Fitting a minibinder to an acylphosphatase

A tyrosine sits on one of the helices of an acylphosphatase from Lactobacillales, among lysines, an asparagine and a few hydrophobic side chains. Its ring offers a surface to pack against, and its hydroxyl can make hydrogen bonds. This helix and the strand beside it form the site for an 89-residue helical minibinder. All structures and binding effects described here are computed, and none has been measured.

The target sequence: MKHLSINVDGLVQGVGFRYSTLQVAVELGVTGTVRNELDGSVSIEAEAPQKELYIFLNRVKSSPSPFGKVRKLDYTFSDDLQHYKKFTVIG

The starting binder: MREEEEVRRDFEELERLLRRMLREIKRSPMSRKDKRELYKFFKSMLKEAEREFREFMRREPTEEDLREYREQLRLRYEIQRDFQRRFLR

Structure prediction before any mutation:
Amino acid sequence: MKHLSINVDGLVQGVGFRYSTLQVAVELGVTGTVRNELDGSVSIEAEAPQKELYIFLNRVKSSPSPFGKVRKLDYTFSDDLQHYKKFTVIG
Amino acid sequence: MREEEEVRRDFEELERLLRRMLREIKRSPMSRKDKRELYKFFKSMLKEAEREFREFMRREPTEEDLREYREQLRLRYEIQRDFQRRFLR
Repeated sequence: MKHLSINVDGLVQGVGFRYSTLQVAVELGVTGTVRNELDGSVSIEAEAPQKELYIFLNRVKSSPSPFGKVRKLDYTFSDDLQHYKKFTVIG
Repeated sequence: MREEEEVRRDFEELERLLRRMLREIKRSPMSRKDKRELYKFFKSMLKEAEREFREFMRREPTEEDLREYREQLRLRYEIQRDFQRRFLR
């Protein structure tokens, strides 16, 4: 189990990005959160085995919403688990 | 154009990395199920990247389009490189 923190910038708010991300997370068994930030970016916290997290990361990079476009993506893996029980859209 | 050549070079680097990773997945000690899933995933990524590159260059991209696409190629490359280092090596 690893923790993955992602911040995406681009055409990512108001385009169904968060809810499409939730759908991908459920498909892969990823737990965590996704939220819109005040600066227009989207932040994601995700926990799963490393294989599933890399698939998840690639799906996010390619934009899970057909109406979105990821122009920048920053991410960090860590072992500091928050132990999320489900994937939640929180803001 | 010089920027077109740099985009082509960056695409070719991504292509070579993905092909190398496909070989490394095959020889990996992972389960057959995991190998099959990862191989299909990265093989699909390679095919999609090849198609996207051909379509992008056919449209006669502007210099700004080239810079943006190059940044996308580099980001994609770094994600796959990180996976290779952490998971396949």

The tyrosine is the target's Tyr54. The binder's second helix lies against the target's Lys51, Ile55 and Asn58, while its third runs past Tyr54 and Lys61 and reaches the strand carrying Tyr75. Each design makes changes to the baseline, the best binder so far, and those changes are carried forward only if the prediction improves. Changes always refer to binder residues.

The first design combines Glu78Arg and Phe83Leu, which hurt predicted binding badly. On the third helix, Glu78 only grazes the target's Tyr75, while Phe83 packs against its Tyr54. The variant has no reliable bound position, so its new contacts are unknown. Leucine may be a poor substitute for a broad ring, though the charge reversal at 78 could also be responsible.

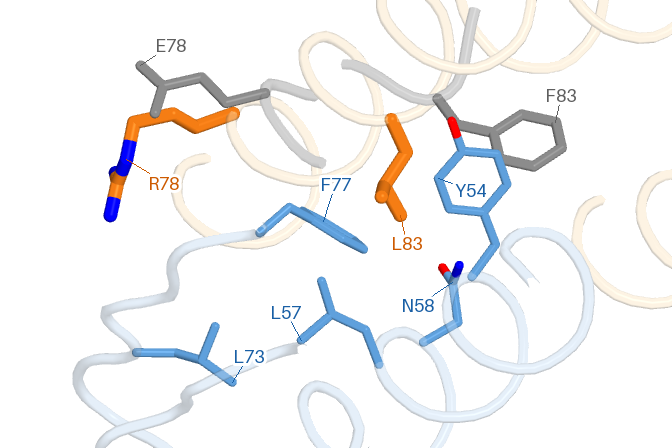
Phe83Leu and Glu78Arg with the target's Tyr54, Leu57 and Leu73, showing old side chains in gray, new ones in orange and target residues in blue. These views use one predicted model apiece and draw its polar contacts as dashes; a bond that most other predictions lack is treated as absent in the text.

Were the binder to take on Glu71Gln and Leu75Ile, the predicted result would be better binding. Glu71 has no lasting contact, whereas the neutral glutamine brushes the target's Arg71. Isoleucine rests against the target's Lys61 just as leucine does, and either suits the hydrocarbon stem of a lysine. These small differences do little to explain the gain. Both changes enter the baseline.

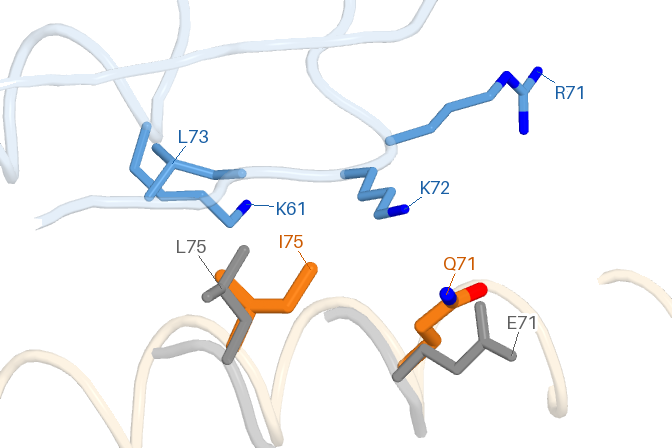
Leu75Ile and Glu71Gln beside the target's Lys61, Arg71 and Lys72.

Under Glu78Ile and Asp82Asn, predicted affinity falls steeply, and no convincing complex forms. Glu78 is marginal to the interface, but Asp82 packs against and hydrogen bonds to both Tyr54 and Tyr75 of the target. Asparagine has a similar shape without the charge, and may accept bonds from tyrosine hydroxyls less well. Its effect cannot be separated from that of Glu78Ile.

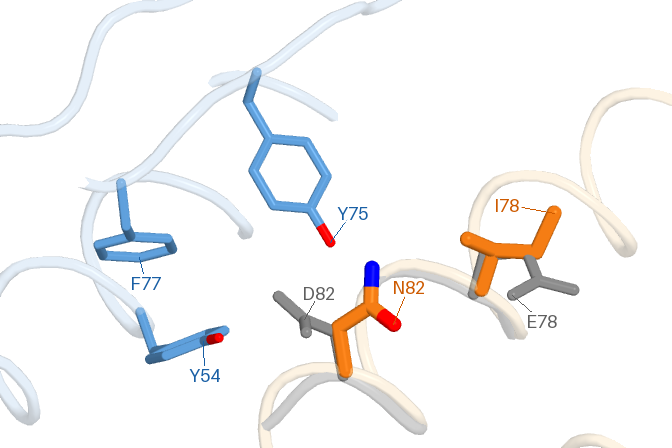
Asp82Asn and Glu78Ile, laid onto the baseline pose, with the target's Tyr54, Tyr75 and Phe77.

With Asp34Ile and Arg86Leu, modelled affinity is greatly reduced, and the binder's placement becomes uncertain. Asp34, on the second helix, forms a salt bridge with the target's Lys51, which isoleucine cannot do. Arg86 makes only glancing contact with the target's Gln50, Tyr54 and Phe77. The missing charge pair is a plausible cause, although both changes put hydrophobic groups in fairly polar surroundings.

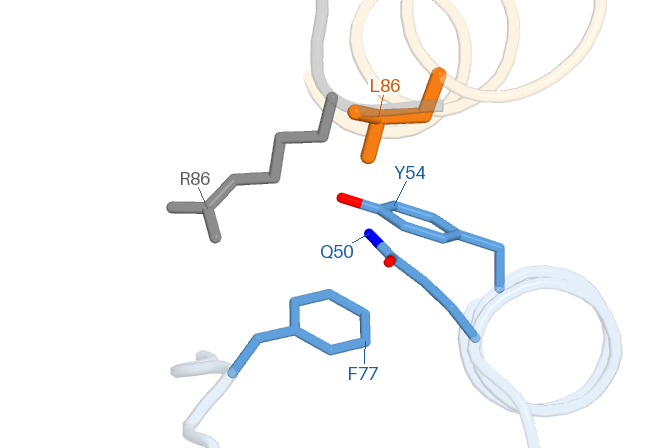
Arg86Leu near the target's Gln50, Tyr54 and Phe77.

Under Leu38Pro and Phe87Asn, the interface is expected to become much weaker, with no dependable bound arrangement. Leu38 packs against the target's Lys51 and Ile55, and Phe87 against its Gln50 and Lys51. Proline tends to disrupt a helix because it has no backbone amide hydrogen to donate, and asparagine offers little nonpolar surface. Either could undermine this end of the interface.

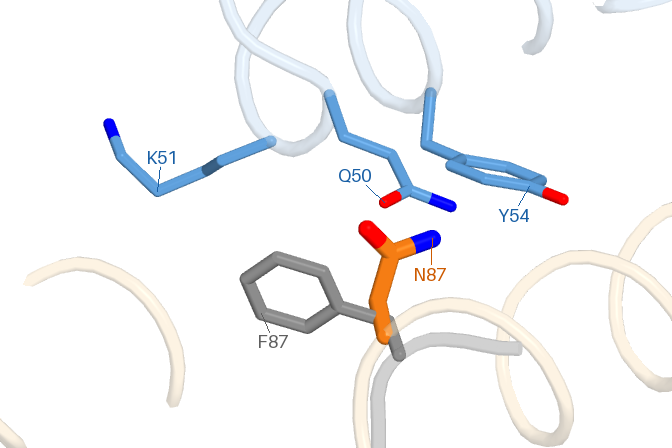
Phe87Asn, laid onto the baseline pose, with the target's Gln50, Lys51 and Tyr54.

Ile75Gln with Ile79Tyr appears to impair predicted binding severely, leaving no clear docking position. Both isoleucines lean on the target's Lys61, and Ile79 also fits against its Leu57 and Tyr75, where helix meets strand. Glutamine makes one contact polar, and tyrosine may be too bulky for the other.

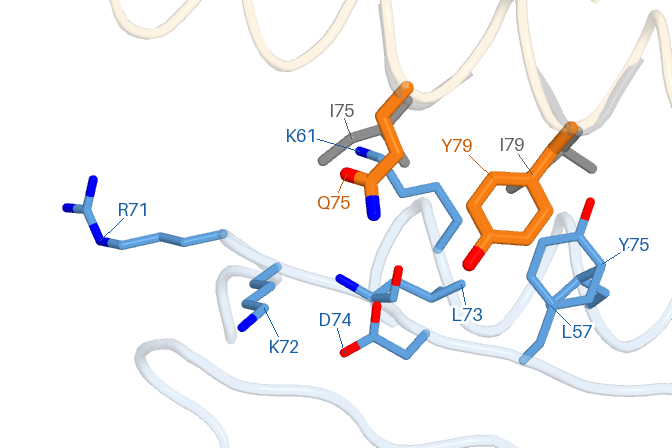
Ile79Tyr and Ile75Gln, laid onto the baseline pose, with the target's Leu57, Lys61 and Tyr75.

The next design tests Leu38Tyr and Gln72Ile, which do great harm to computed binding. The complex cannot be placed with confidence. Tyrosine may crowd the spot where Leu38 meets the target's Lys51 and Ile55. Meanwhile, an isoleucine side chain cannot make the hydrogen bonds that Gln72 forms with the target's Lys61 and the backbone of its Val70 and Arg71.

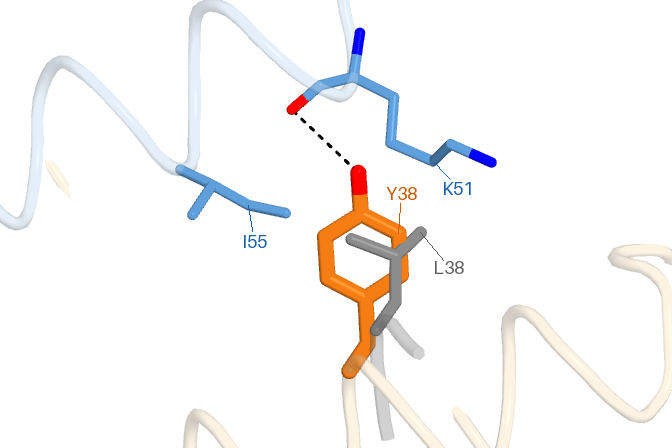
Leu38Tyr next to the target's Lys51 and Ile55.

Were the binder to adopt Phe41Leu and Met45Thr, the result would be a large predicted loss of binding, without a settled pose. These residues sit one turn apart on the second helix, where Phe41 covers the target's Ile55 and Asn58 and Met45 also reaches Asn58. Both replacements are smaller and may fall short of that surface. Threonine is also less favorable in helices.

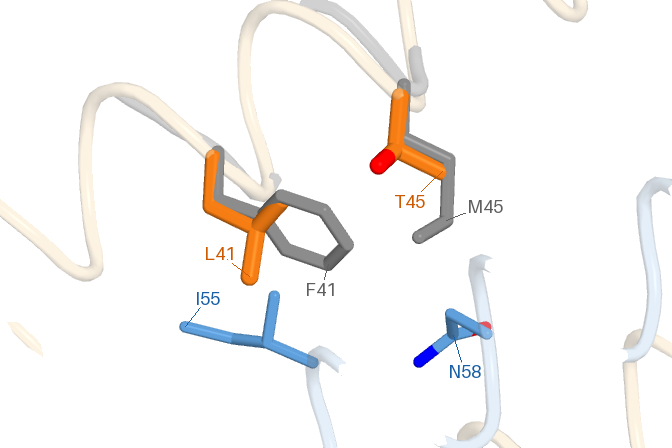
Phe41Leu and Met45Thr, laid onto the baseline pose, with the target's Ile55 and Asn58.

Under Arg76Asn and Gln80Ser, computed affinity drops sharply, and no trustworthy complex emerges. Arg76 just skims the target's Lys61, while Gln80 hydrogen bonds to its Asn58. The replacements remain polar but are shorter, which suggests that reach matters on this stretch of the third helix.

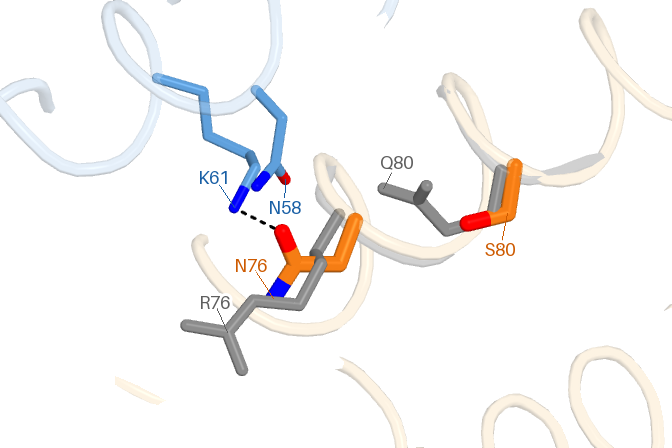
Arg76Asn and Gln80Ser facing the target's Asn58 and Lys61.

After Ile25Leu and Arg58Ala, predicted affinity is improved. Neither position, on the first and second helices respectively, keeps in contact with the target before or after. Elsewhere, the binder's Leu38, Phe41 and Phe42 gain packing against the target's Tyr54, while Asp82 loses its hold on that tyrosine and Phe87 leaves the target's Lys51. Leucine and alanine both favor helices, so an indirect effect through the binder's fold is possible. Both changes are kept.

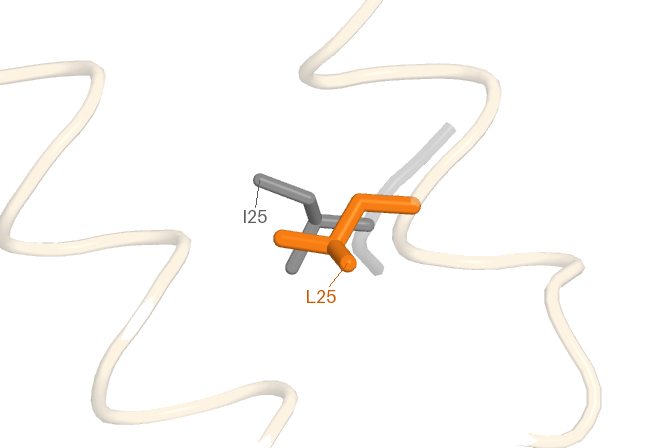
Ile25Leu, with no target residue close enough to be drawn.

Under Glu68Trp and Asp82Asn, the modelled interface becomes far weaker and loses any well-defined arrangement. In this baseline, Glu68 forms salt bridges with the target's Lys69 and Arg71, and Asp82 packs against and hydrogen bonds to its Tyr75. The variant removes a negative charge at both places. Asp82Asn has now appeared in two steep losses, but never alone.

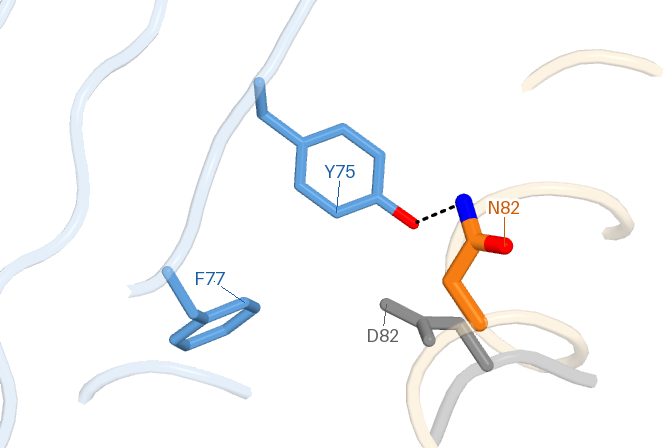
Asp82Asn beside the target's Tyr75 and Phe77.

Arg86Asp with Phe87Met appears to improve predicted binding. Arg86 lies against the target's Phe77, whereas the shorter aspartate hydrogen bonds to its Gln50 and Tyr54 and packs on the tyrosine. Flexible methionine extends Phe87's contact with Gln50 to Lys51 and Tyr54 as well. Asp82 regains packing and a backbone hydrogen bond with Tyr54, while Leu38, Phe41 and Phe42 let go of it. The third helix seems to give this tyrosine a good mix of polar and nonpolar partners, and the pair joins the baseline.

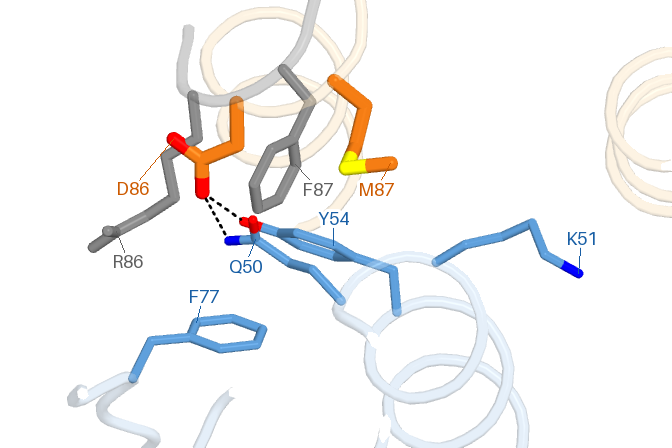
Phe87Met and Arg86Asp with the target's Gln50, Lys51, Tyr54 and Phe77.

Another design tries Ile75Leu and Met87Arg, which hurt predicted binding greatly. Leucine, the starting residue at 75, still packs against the target's Lys61. Arginine, however, keeps only a faint touch on the target's Gln50 and Lys51 and none on Tyr54. Leu38 also loses the target's Ile55, and Asp86 stops packing on Tyr54. A positive charge near Lys51 is the likelier cause, though it is not tested separately.

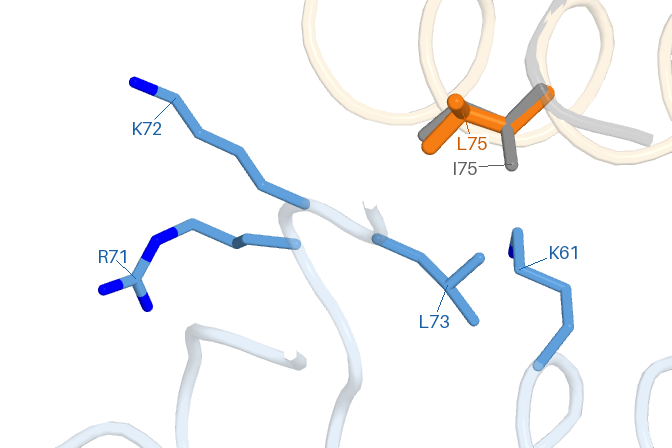
Ile75Leu near the target's Lys61, Arg71 and Lys72.

Were the binder to take on Glu37Ile and Asp82Gly, the expected result would be a loss of binding, though a milder one than the preceding design's. Glu37 forms a salt bridge with the target's Lys51 while sitting close to its like-charged Glu52. Isoleucine gives up both and hardly reaches the target's Ile55. Glycine keeps Asp82's backbone hydrogen bond to the target's Tyr54, but loses the packing there and the bond to Tyr75. Gln72 also loses its bond to the target's Val70 backbone. Relieving the repulsion apparently does not repay these losses.

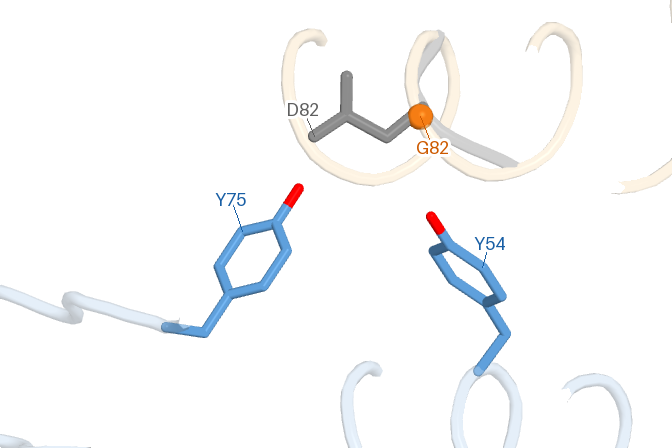
Asp82Gly with the target's Tyr54 and Tyr75.

Under Ile79Asp and Met87Phe, predicted affinity goes far down, with no credible bound position. Phenylalanine gives up methionine's fit against the target's Gln50, Lys51 and Tyr54, but earlier baselines accommodate it. Suspicion therefore falls mainly on Ile79Asp, which puts a charge where isoleucine packs among the target's Leu57, Lys61 and Tyr75. Shielding a carboxylate from water is costly, even with a lysine nearby.

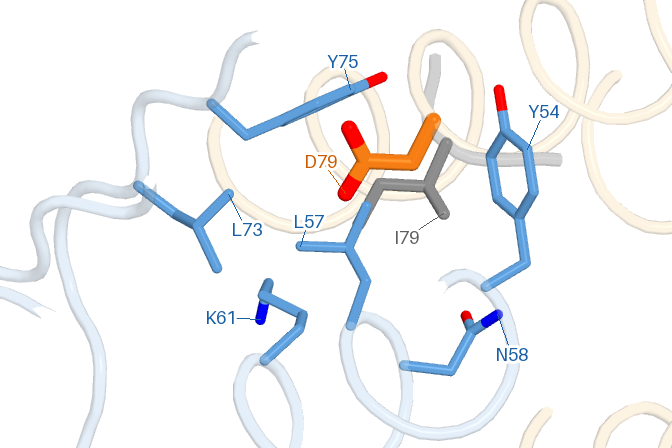
Ile79Asp, laid onto the baseline pose, with the target's Tyr54, Leu57, Lys61 and Tyr75.

With Gln72Glu and Phe83Met, computed affinity is much reduced, and the docking is again unresolved. Gln72 bonds to the target's Lys61 and the backbone of its Val70 and Arg71. Glutamate could attract the lysine, but its charge may sit poorly near backbone carbonyls. Methionine removes the ring that Phe83 sets against the target's Tyr54, echoing the first design, though neither design isolates that position.

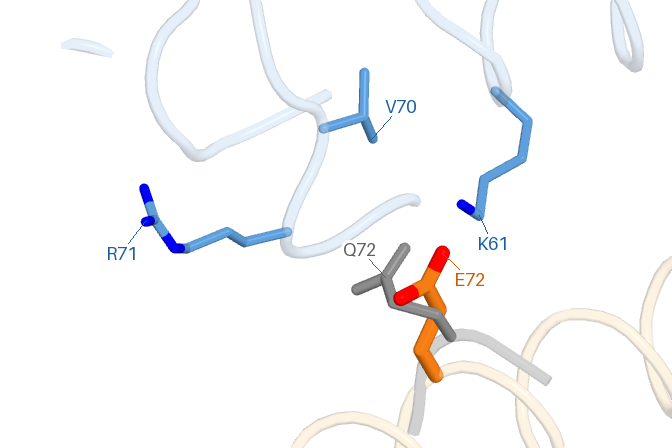
Gln72Glu, laid onto the baseline pose, with the target's Lys61, Val70 and Arg71.

Under Arg2Ser and Gln72Ser, the interface is predicted to become stronger. Position 2, in a loop, makes no lasting contact with either residue. Ser72 keeps glutamine's hydrogen bond to the target's Lys61 and drops those to the backbone, so these are evidently dispensable. Ile75 gains packing on the target's Lys72, and Arg76 now hydrogen bonds to the side chain and backbone of its Asn58. The smaller serine may let the helix settle differently, although Arg2Ser could contribute. Both changes are kept.

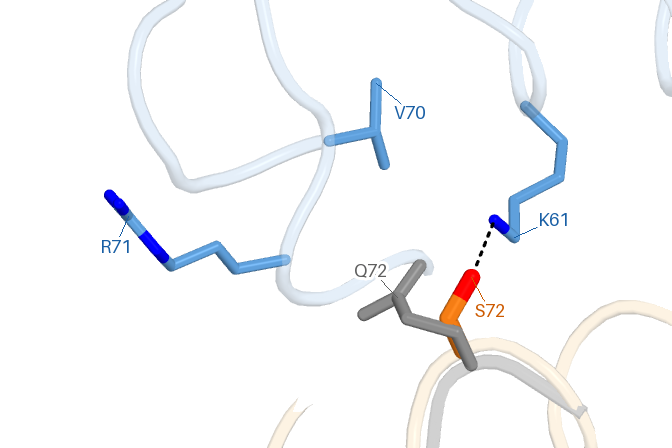
Gln72Ser beside the target's Lys61, Val70 and Arg71.

That design is the best overall, with a confidently modelled interface and far better predicted binding than the start. It carries Arg2Ser, Ile25Leu, Arg58Ala, Glu71Gln, Gln72Ser, Leu75Ile, Arg86Asp and Phe87Met.

Its sequence: MSEEEEVRRDFEELERLLRRMLRELKRSPMSRKDKRELYKFFKSMLKEAEREFREFMAREPTEEDLREYRQSLRIRYEIQRDFQRDMLR

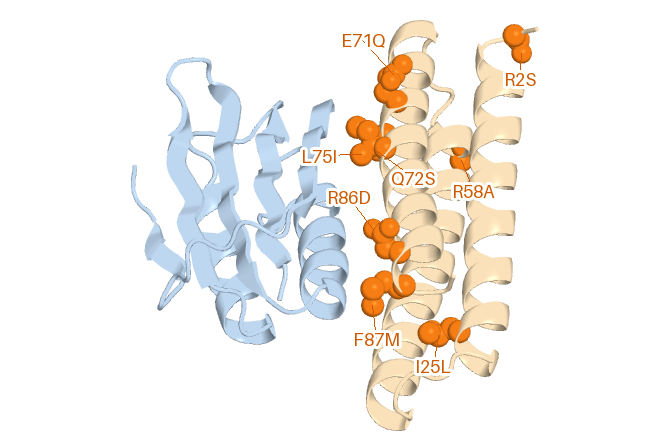
The final complex, with the target in pale blue, the binder in pale orange and side chains that differ from the start as orange spheres.

Because the changes come in pairs, preferences at single positions remain inferences. The predictions favor surrounding the target's Tyr54 with mixed chemistry: an aromatic ring at binder position 83, flexible methionine at 87, and aspartates at 82 and 86 that bond to the tyrosine and to the target's Tyr75 and Gln50. They also favor compact hydrophobic residues at 75 and 79 against the target's Lys61, with 79 reaching its Leu57 and Tyr75. On the second helix, Leu38, Phe41 and Met45 cover the target's Ile55 and Asn58 between them.

Around this packing, the predictions favor acids at binder positions 34 and 37 for the target's Lys51, and at 68 for its Lys69 and Arg71. Long polar side chains at 76 and 80 suit the target's Asn58, and a small neutral one at 72 suits its Lys61. They argue against removing those acids, shortening the residues that face Asn58, placing proline or tyrosine at 38, putting bulk or charge at 79, and bringing a positive charge to 87.